The starting design is a 64-residue minibinder that lays two helices across a patch of helix and loop on its target, an antitoxin Xre/MbcA/ParS-like toxin-binding domain-containing protein from Gammaproteobacteria.

Target sequence: MRPDFLNVVTLGKLNTHSNPMAEIAAAQIGITTAGLRAFSTLMHWEMGVIAKALGTTERTLLRNKEKPLNKQISENALEVARLSSFGAAYFGDIDNWNTWLDTPNVQFDNQPPRSMMNSIRGRELIRRVINGLQYGFTA

Starting binder: QETPADYEEMALMALLRSKMEALEAQGLGPEADNPEYRALATQYRFLLMLLERGRRERREAAQQ

Computed backbone of the complex, before any changes:
Amino acid sequence: MRPDFLNVVTLGKLNTHSNPMAEIAAAQIGITTAGLRAFSTLMHWEMGVIAKALGTTERTLLRNKEKPLNKQISENALEVARLSSFGAAYFGDIDNWNTWLDTPNVQFDNQPPRSMMNSIRGRELIRRVINGLQYGFTA
Amino acid sequence: QETPADYEEMALMALLRSKMEALEAQGLGPEADNPEYRALATQYRFLLMLLERGRRERREAAQQ
Repeated sequence: MRPDFLNVVTLGKLNTHSNPMAEIAAAQIGITTAGLRAFSTLMHWEMGVIAKALGTTERTLLRNKEKPLNKQISENALEVARLSSFGAAYFGDIDNWNTWLDTPNVQFDNQPPRSMMNSIRGRELIRRVINGLQYGFTA
Repeated sequence: QETPADYEEMALMALLRSKMEALEAQGLGPEADNPEYRALATQYRFLLMLLERGRRERREAAQQ
């Protein structure tokens, strides 16, 4: 069974079958703190860890719990959820995904892959490395 | 039969094994509780698991 963390972080509004326009609209409306907390709880990530992954601070995430998060944070949250669905599926479960994320890795200049999650290019590198392991780097 | 992904995984595993052996030669192997060694060993274990899973899945698919 493949995990669907887009469904979790959006509290049921998106899933793996949603089209890209629905994802864009969800980011424009904004992810809620409740959806983000549900995702972080499922992943066993503290809010500080999720804040770093989103390129913000825990204080910013918690300051205005009743309003949607801004577009940039919301887009990052959707991308982190998509990446985590992919990663948990590839490594077999959430615990393996977390262990891989936190293990210094020669393919990431001996840094933990988690440290790359706060940027577009970092998330692309994570996906590219995992895809290369699965399909070959020239495929 | 080996796929392109299998060759890439095997090459990376060989690199990791070589680095682990270099640390072992310095006395920084498994009994030394060396964090660099543990990270290499963890990566190696993940690659081995993924390689074996991929081989099994391809074998089972070919029998369908």

All structures and binding effects described here are inferred by computation, not measured.

On the binder's first helix, A5 and E8 rest against target Y135 and F137, L12 meets Q107, and L16 and K19 share V106. On the second, A39 and T42 sit against target P104 and T103, while Q43 lies along N105 and hydrogen-bonds to the backbone of P104 and V106. Further along, binder F46 nestles among target F91, N96, T99 and W100. Binder L47 touches L133, L50 covers Y90 and F91, and R53 hydrogen-bonds to the Y90 backbone. This design serves as the current lead until a variant outranks it.

The first variant carries E8G, and the modelled interface is essentially unchanged. Where the glutamate leaned on target F137, glycine only grazes G132, G136 and F137, and binder A5 loses its contact with target Y135. The glutamate apparently contributes little, but removing it gains nothing, so the edit is not kept.

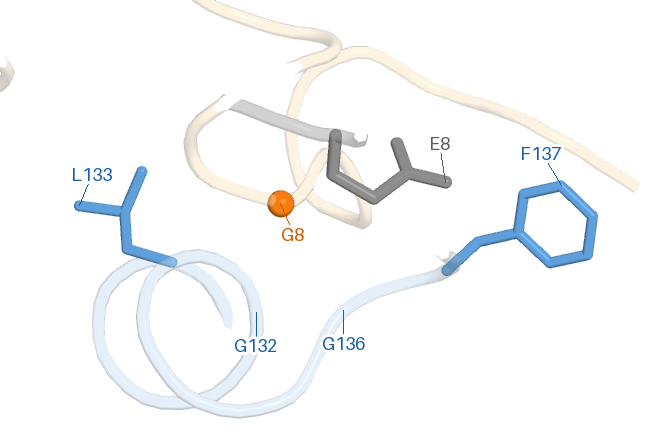
E8G beside target G132, L133, G136 and F137, with the old side chain in gray, the new residue in orange and target residues in blue. In every panel, a dashed line is a polar contact in that particular model; the text follows the consensus of the predictions, so the two can differ.

With L47W, the modelled interface deteriorates. The leucine sits against target L133, whereas the tryptophan variant has no reliable placement. A large, rigid indole may simply need more room than this spot offers.

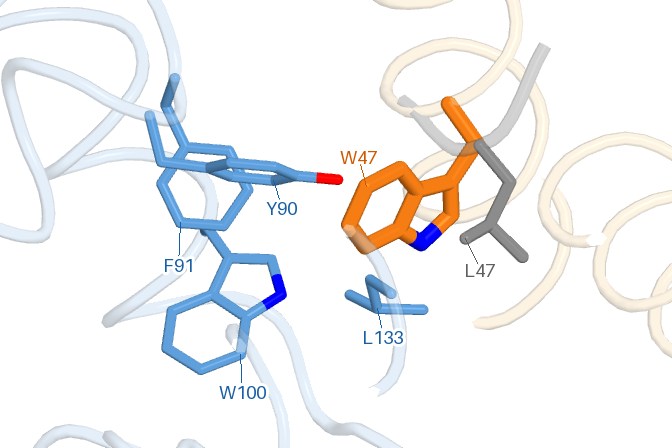
L47W with target Y90, F91, W100 and L133.

T42Q also makes the modelled interface deteriorate. Threonine contacts target T103, but with glutamine the binder's position becomes uncertain. A longer, more flexible polar side chain is plausibly a poor substitute for a compact, branched one.

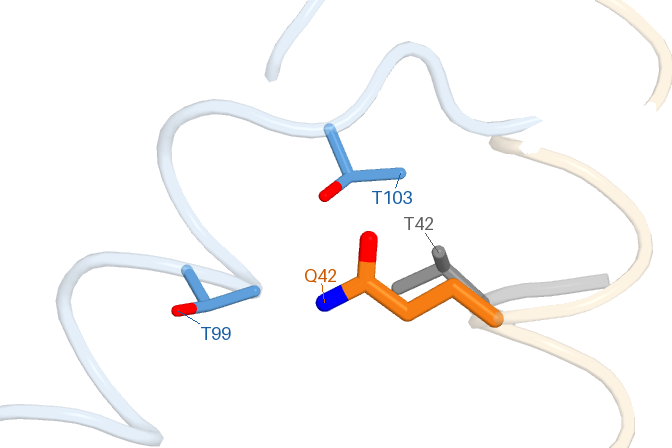
T42Q near target T99 and T103, with the variant laid onto the earlier design's pose.

Under L16A, the modelled interface deteriorates sharply. Leucine supplies a nonpolar partner for target V106, and the shortened variant finds no dependable binding mode. Alanine is probably too small to cover the valine.

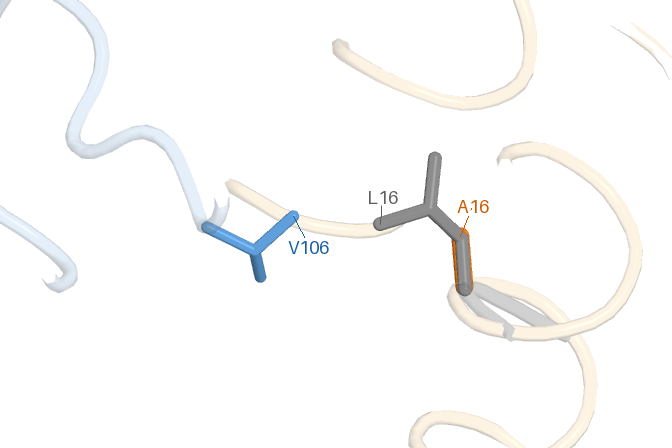
L16A opposite target V106, with the variant superposed on the earlier pose.

Pairing E8V with F46H brings a large deterioration in the modelled interface. The original residues touch target F137 and the F91/W100 pocket respectively, and the variant cannot be placed with confidence. Putting a smaller, more polar ring into that aromatic pocket seems the likelier cause, though the edits are not separated.

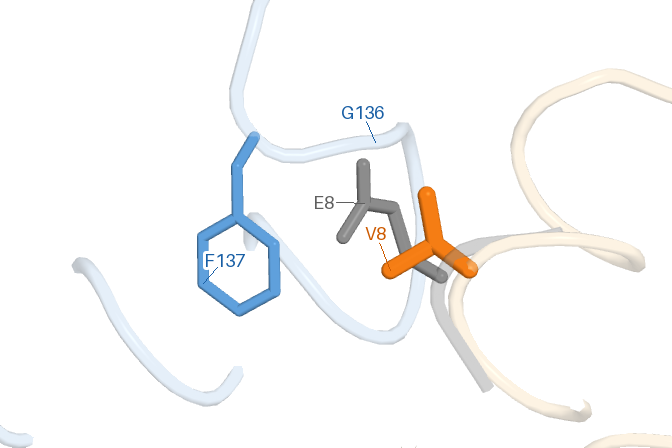
E8V near target G136 and F137, with the variant laid onto the earlier pose.

A5M leaves the modelled interface about level. Alanine touches target Y135 and methionine touches G136 instead, which looks like an even trade at the edge of the site. The starting design remains the current lead.

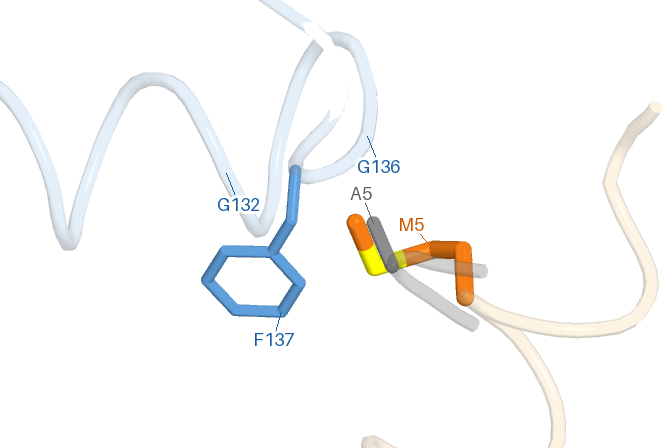
A5M with target G132, G136 and F137, the old binder laid onto the new pose.

With E8Y, the modelled interface improves. In place of the glutamate's contact with target F137, tyrosine lies against G132, L133 and G136 and hydrogen-bonds to Q107. Glycines leave backbone exposed for a flat ring to cover, and the hydroxyl adds a polar link, which together may explain the gain. This variant becomes the current lead.

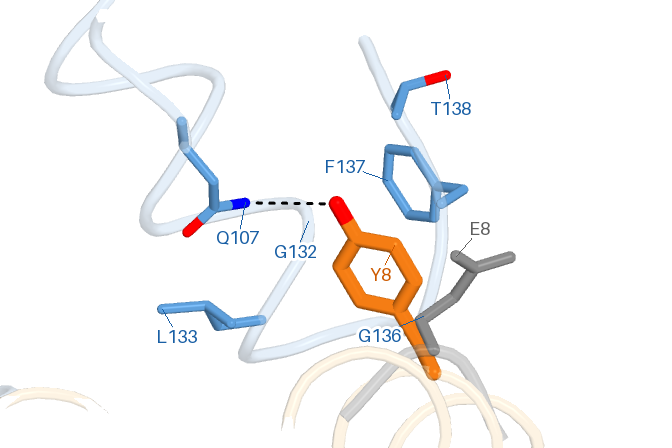
E8Y among target Q107, G132, L133, G136, F137 and T138.

When K19R and R45K are added together, the modelled interface deteriorates severely. In the current lead, K19 rests on target V106 and binder R45 has no persistent partner on the target. The variant yields no trustworthy arrangement. Both edits preserve charge, and the contacts neither explain the loss nor assign it to one edit.

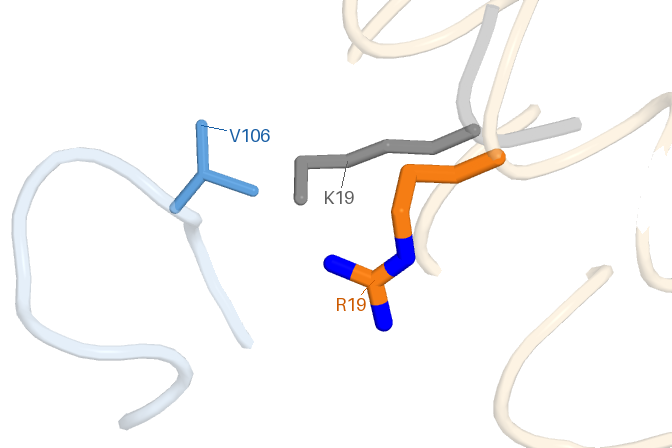
K19R beside target V106.

K19Q alone causes the modelled interface to deteriorate steeply. Lysine's contact with target V106 gives way to an unresolved binding mode. Its long hydrocarbon stem may suit the valine better than glutamine does, although the lost charge could also matter.

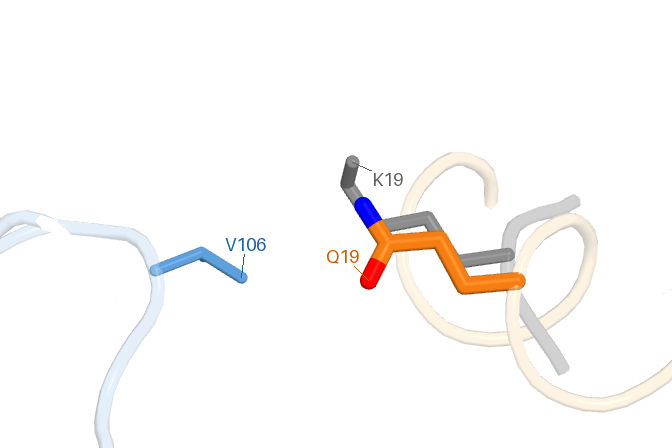
K19Q beside target V106.

The next variant carries A39E, and the modelled interface deteriorates greatly. The alanine methyl sits against target P104, while the glutamate variant has no well-defined position. A close approach to proline probably leaves little space for a larger, charged group.

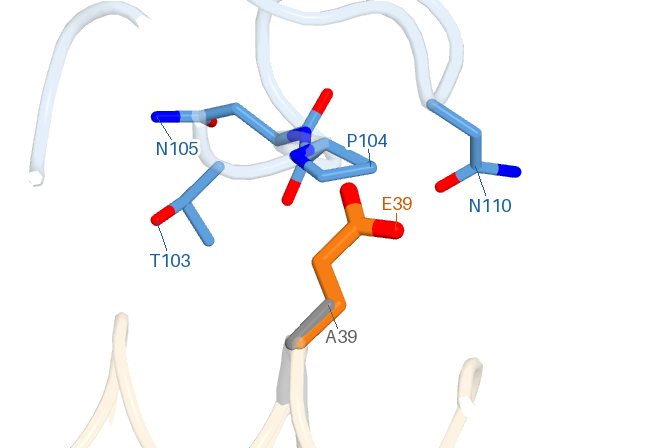
A39E near target T103, P104, N105 and N110, with the variant superposed on the earlier pose.

Combining F46N and L50Q makes the modelled interface deteriorate heavily. In the current lead, F46 fills the pocket by target F91 and W100, and L50 leans on Y90. With amides at both positions, no convincing complex emerges. Loss of hydrophobic cover is a reasonable reading, but each edit's share is unknown.

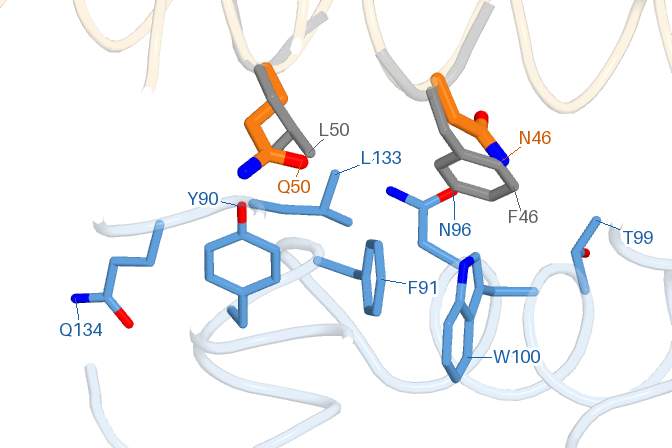
F46N and L50Q with target Y90, F91, W100 and their neighbours, the variant laid onto the earlier pose.

Q43I together with F46E likewise produces a major deterioration in the modelled interface. The variant cannot be reliably positioned, but chemistry suggests two problems. Isoleucine cannot reproduce the glutamine's hydrogen bonds to the backbone of target P104 and V106, and glutamate would bring charge into the aromatic pocket. Either could be responsible.

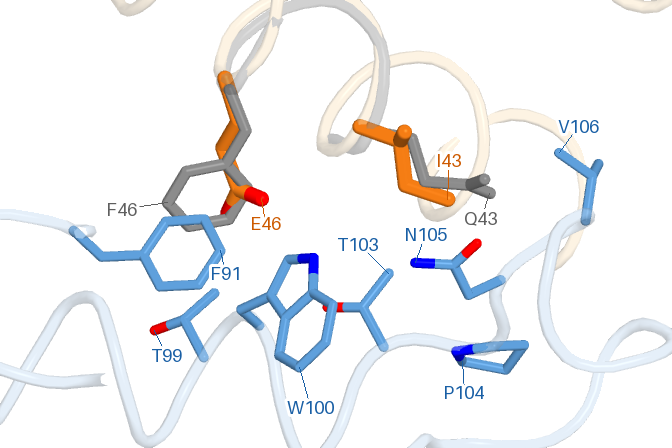
Q43I and F46E near target F91, T99, W100 and T103 through V106, the variant laid onto the earlier pose.

With Y8M, the modelled interface deteriorates. Methionine still reaches the target, at G136, F137 and T138, but gives up the tyrosine's contacts with G132 and L133 and its hydrogen bond to Q107. Hydrophobic bulk alone seems not to replace the ring and hydroxyl, and the current lead keeps Y8.

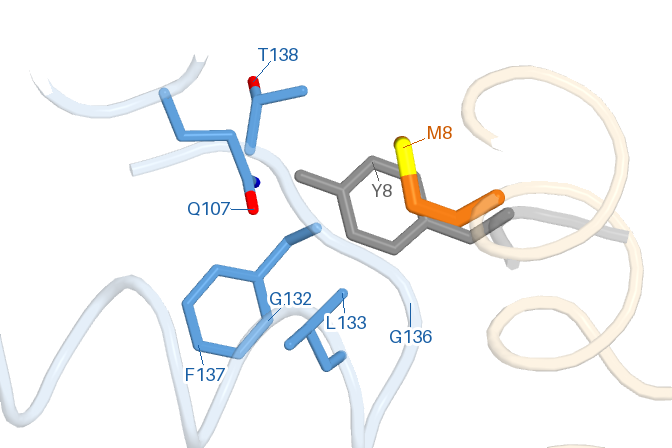
Y8M among target Q107, G132, L133, G136, F137 and T138.

E9S improves the modelled interface. The glutamate only brushes target Y90 and L133, and serine only brushes L133, while binder Y8 gains a contact with target T138. These small shifts do not fully explain the result, though removing a charge beside nonpolar residues may help. S9 joins Y8 in the current lead.

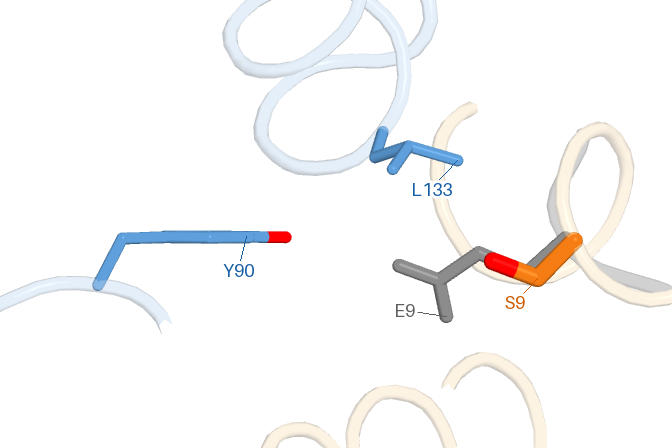
E9S near target Y90 and L133.

Adding T42I and L50F together, the modelled interface improves again. Isoleucine keeps the contact with target T103 and, unlike the earlier glutamine, retains threonine's branched shape. Phenylalanine spans target Y90, F91 and L133, where leucine in the current lead reaches only Y90. Binder Y8 meanwhile loses its T138 contact. The broader aromatic packing is an appealing explanation, but neither edit is tested alone, and both are carried forward.

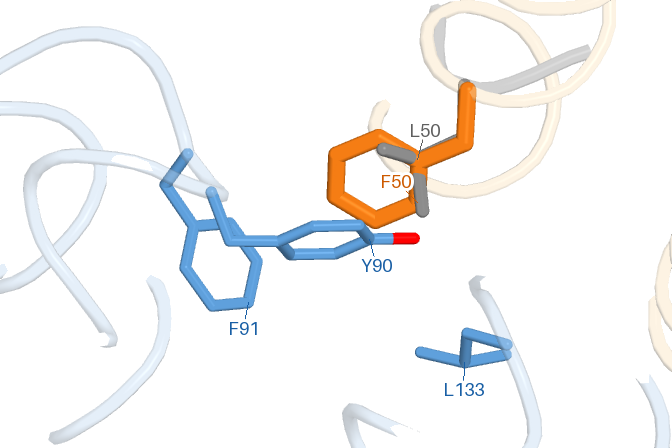
L50F against target Y90, F91 and L133.

On making F50Y, the modelled interface deteriorates sharply. The ring still meets target Y90 and F91, and tyrosine even adds a hydrogen bond to the F91 backbone, but the L133 contact disappears. Accommodating the hydroxyl may pull the ring from its nonpolar seat, or cost more in shed water than the bond repays.

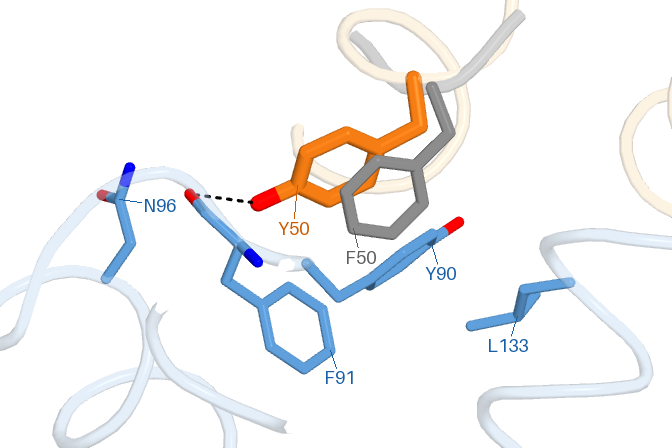
F50Y with target Y90, F91, N96 and L133.

For L16F combined with R53H, the modelled interface deteriorates by a wide margin. Phenylalanine still touches target V106, but histidine loses the arginine's packing and backbone hydrogen bond at Y90. Binder Q43 also changes partners, trading its bonds to the P104 and V106 backbone for bonds to W100 and the T103 backbone, and now resting against T103. Either the lost Y90 anchor or a shift caused by the bulkier ring could be at fault, and neither edit is kept.

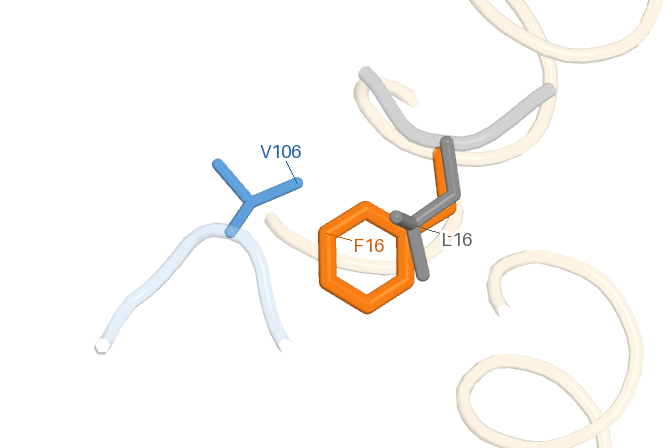
L16F opposite target V106.

The best design overall carries E8Y, E9S, T42I and L50F. Its interface is confidently predicted and greatly improved over the starting model, with binder Y8 bonded to target Q107 and lying against G132, L133 and F137.

Final binder: QETPADYYSMALMALLRSKMEALEAQGLGPEADNPEYRALAIQYRFLLMFLERGRRERREAAQQ

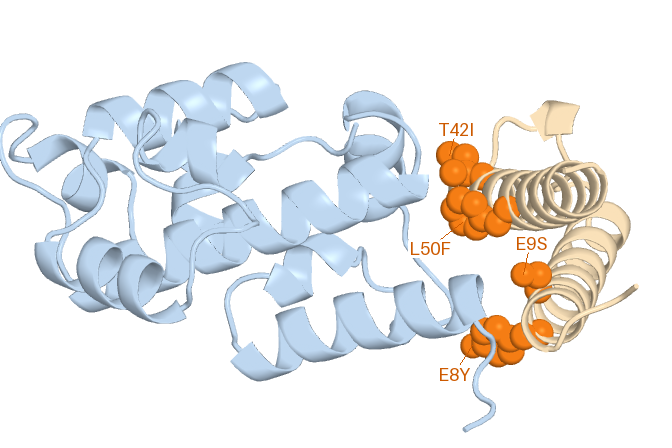
The whole final complex, with the target in pale blue, the binder in pale orange and side chains that differ from the start as orange spheres.

Against this target, the predictions favor nonpolar cover over the helical patch, flanked by hydrogen bonds. The best model places binder F46 by target F91 and W100, and binder F50 across Y90, F91 and L133, with a modest leucine at 47. Tyrosine is preferred at binder position 8, where it covers target G132 and reaches Q107, and a small neutral serine is preferred at 9. Along the target's T103 to V106 loop, the predictions favor alanine at binder position 39, a branched side chain at 42, leucine at 16 and lysine at 19. Binder Q43 and R53 supply hydrogen bonds to the target backbone and look worth keeping, although each is changed only alongside another edit.

The predictions disfavor extra bulk at 47, a large charged group at 39, a shortened side chain at 16, and glutamine at 19 or 42. Polar replacements at 46 and 50 also fare poorly, though mostly in paired edits. At 50, even a single added hydroxyl is predicted to be costly, despite the new hydrogen bond that comes with it.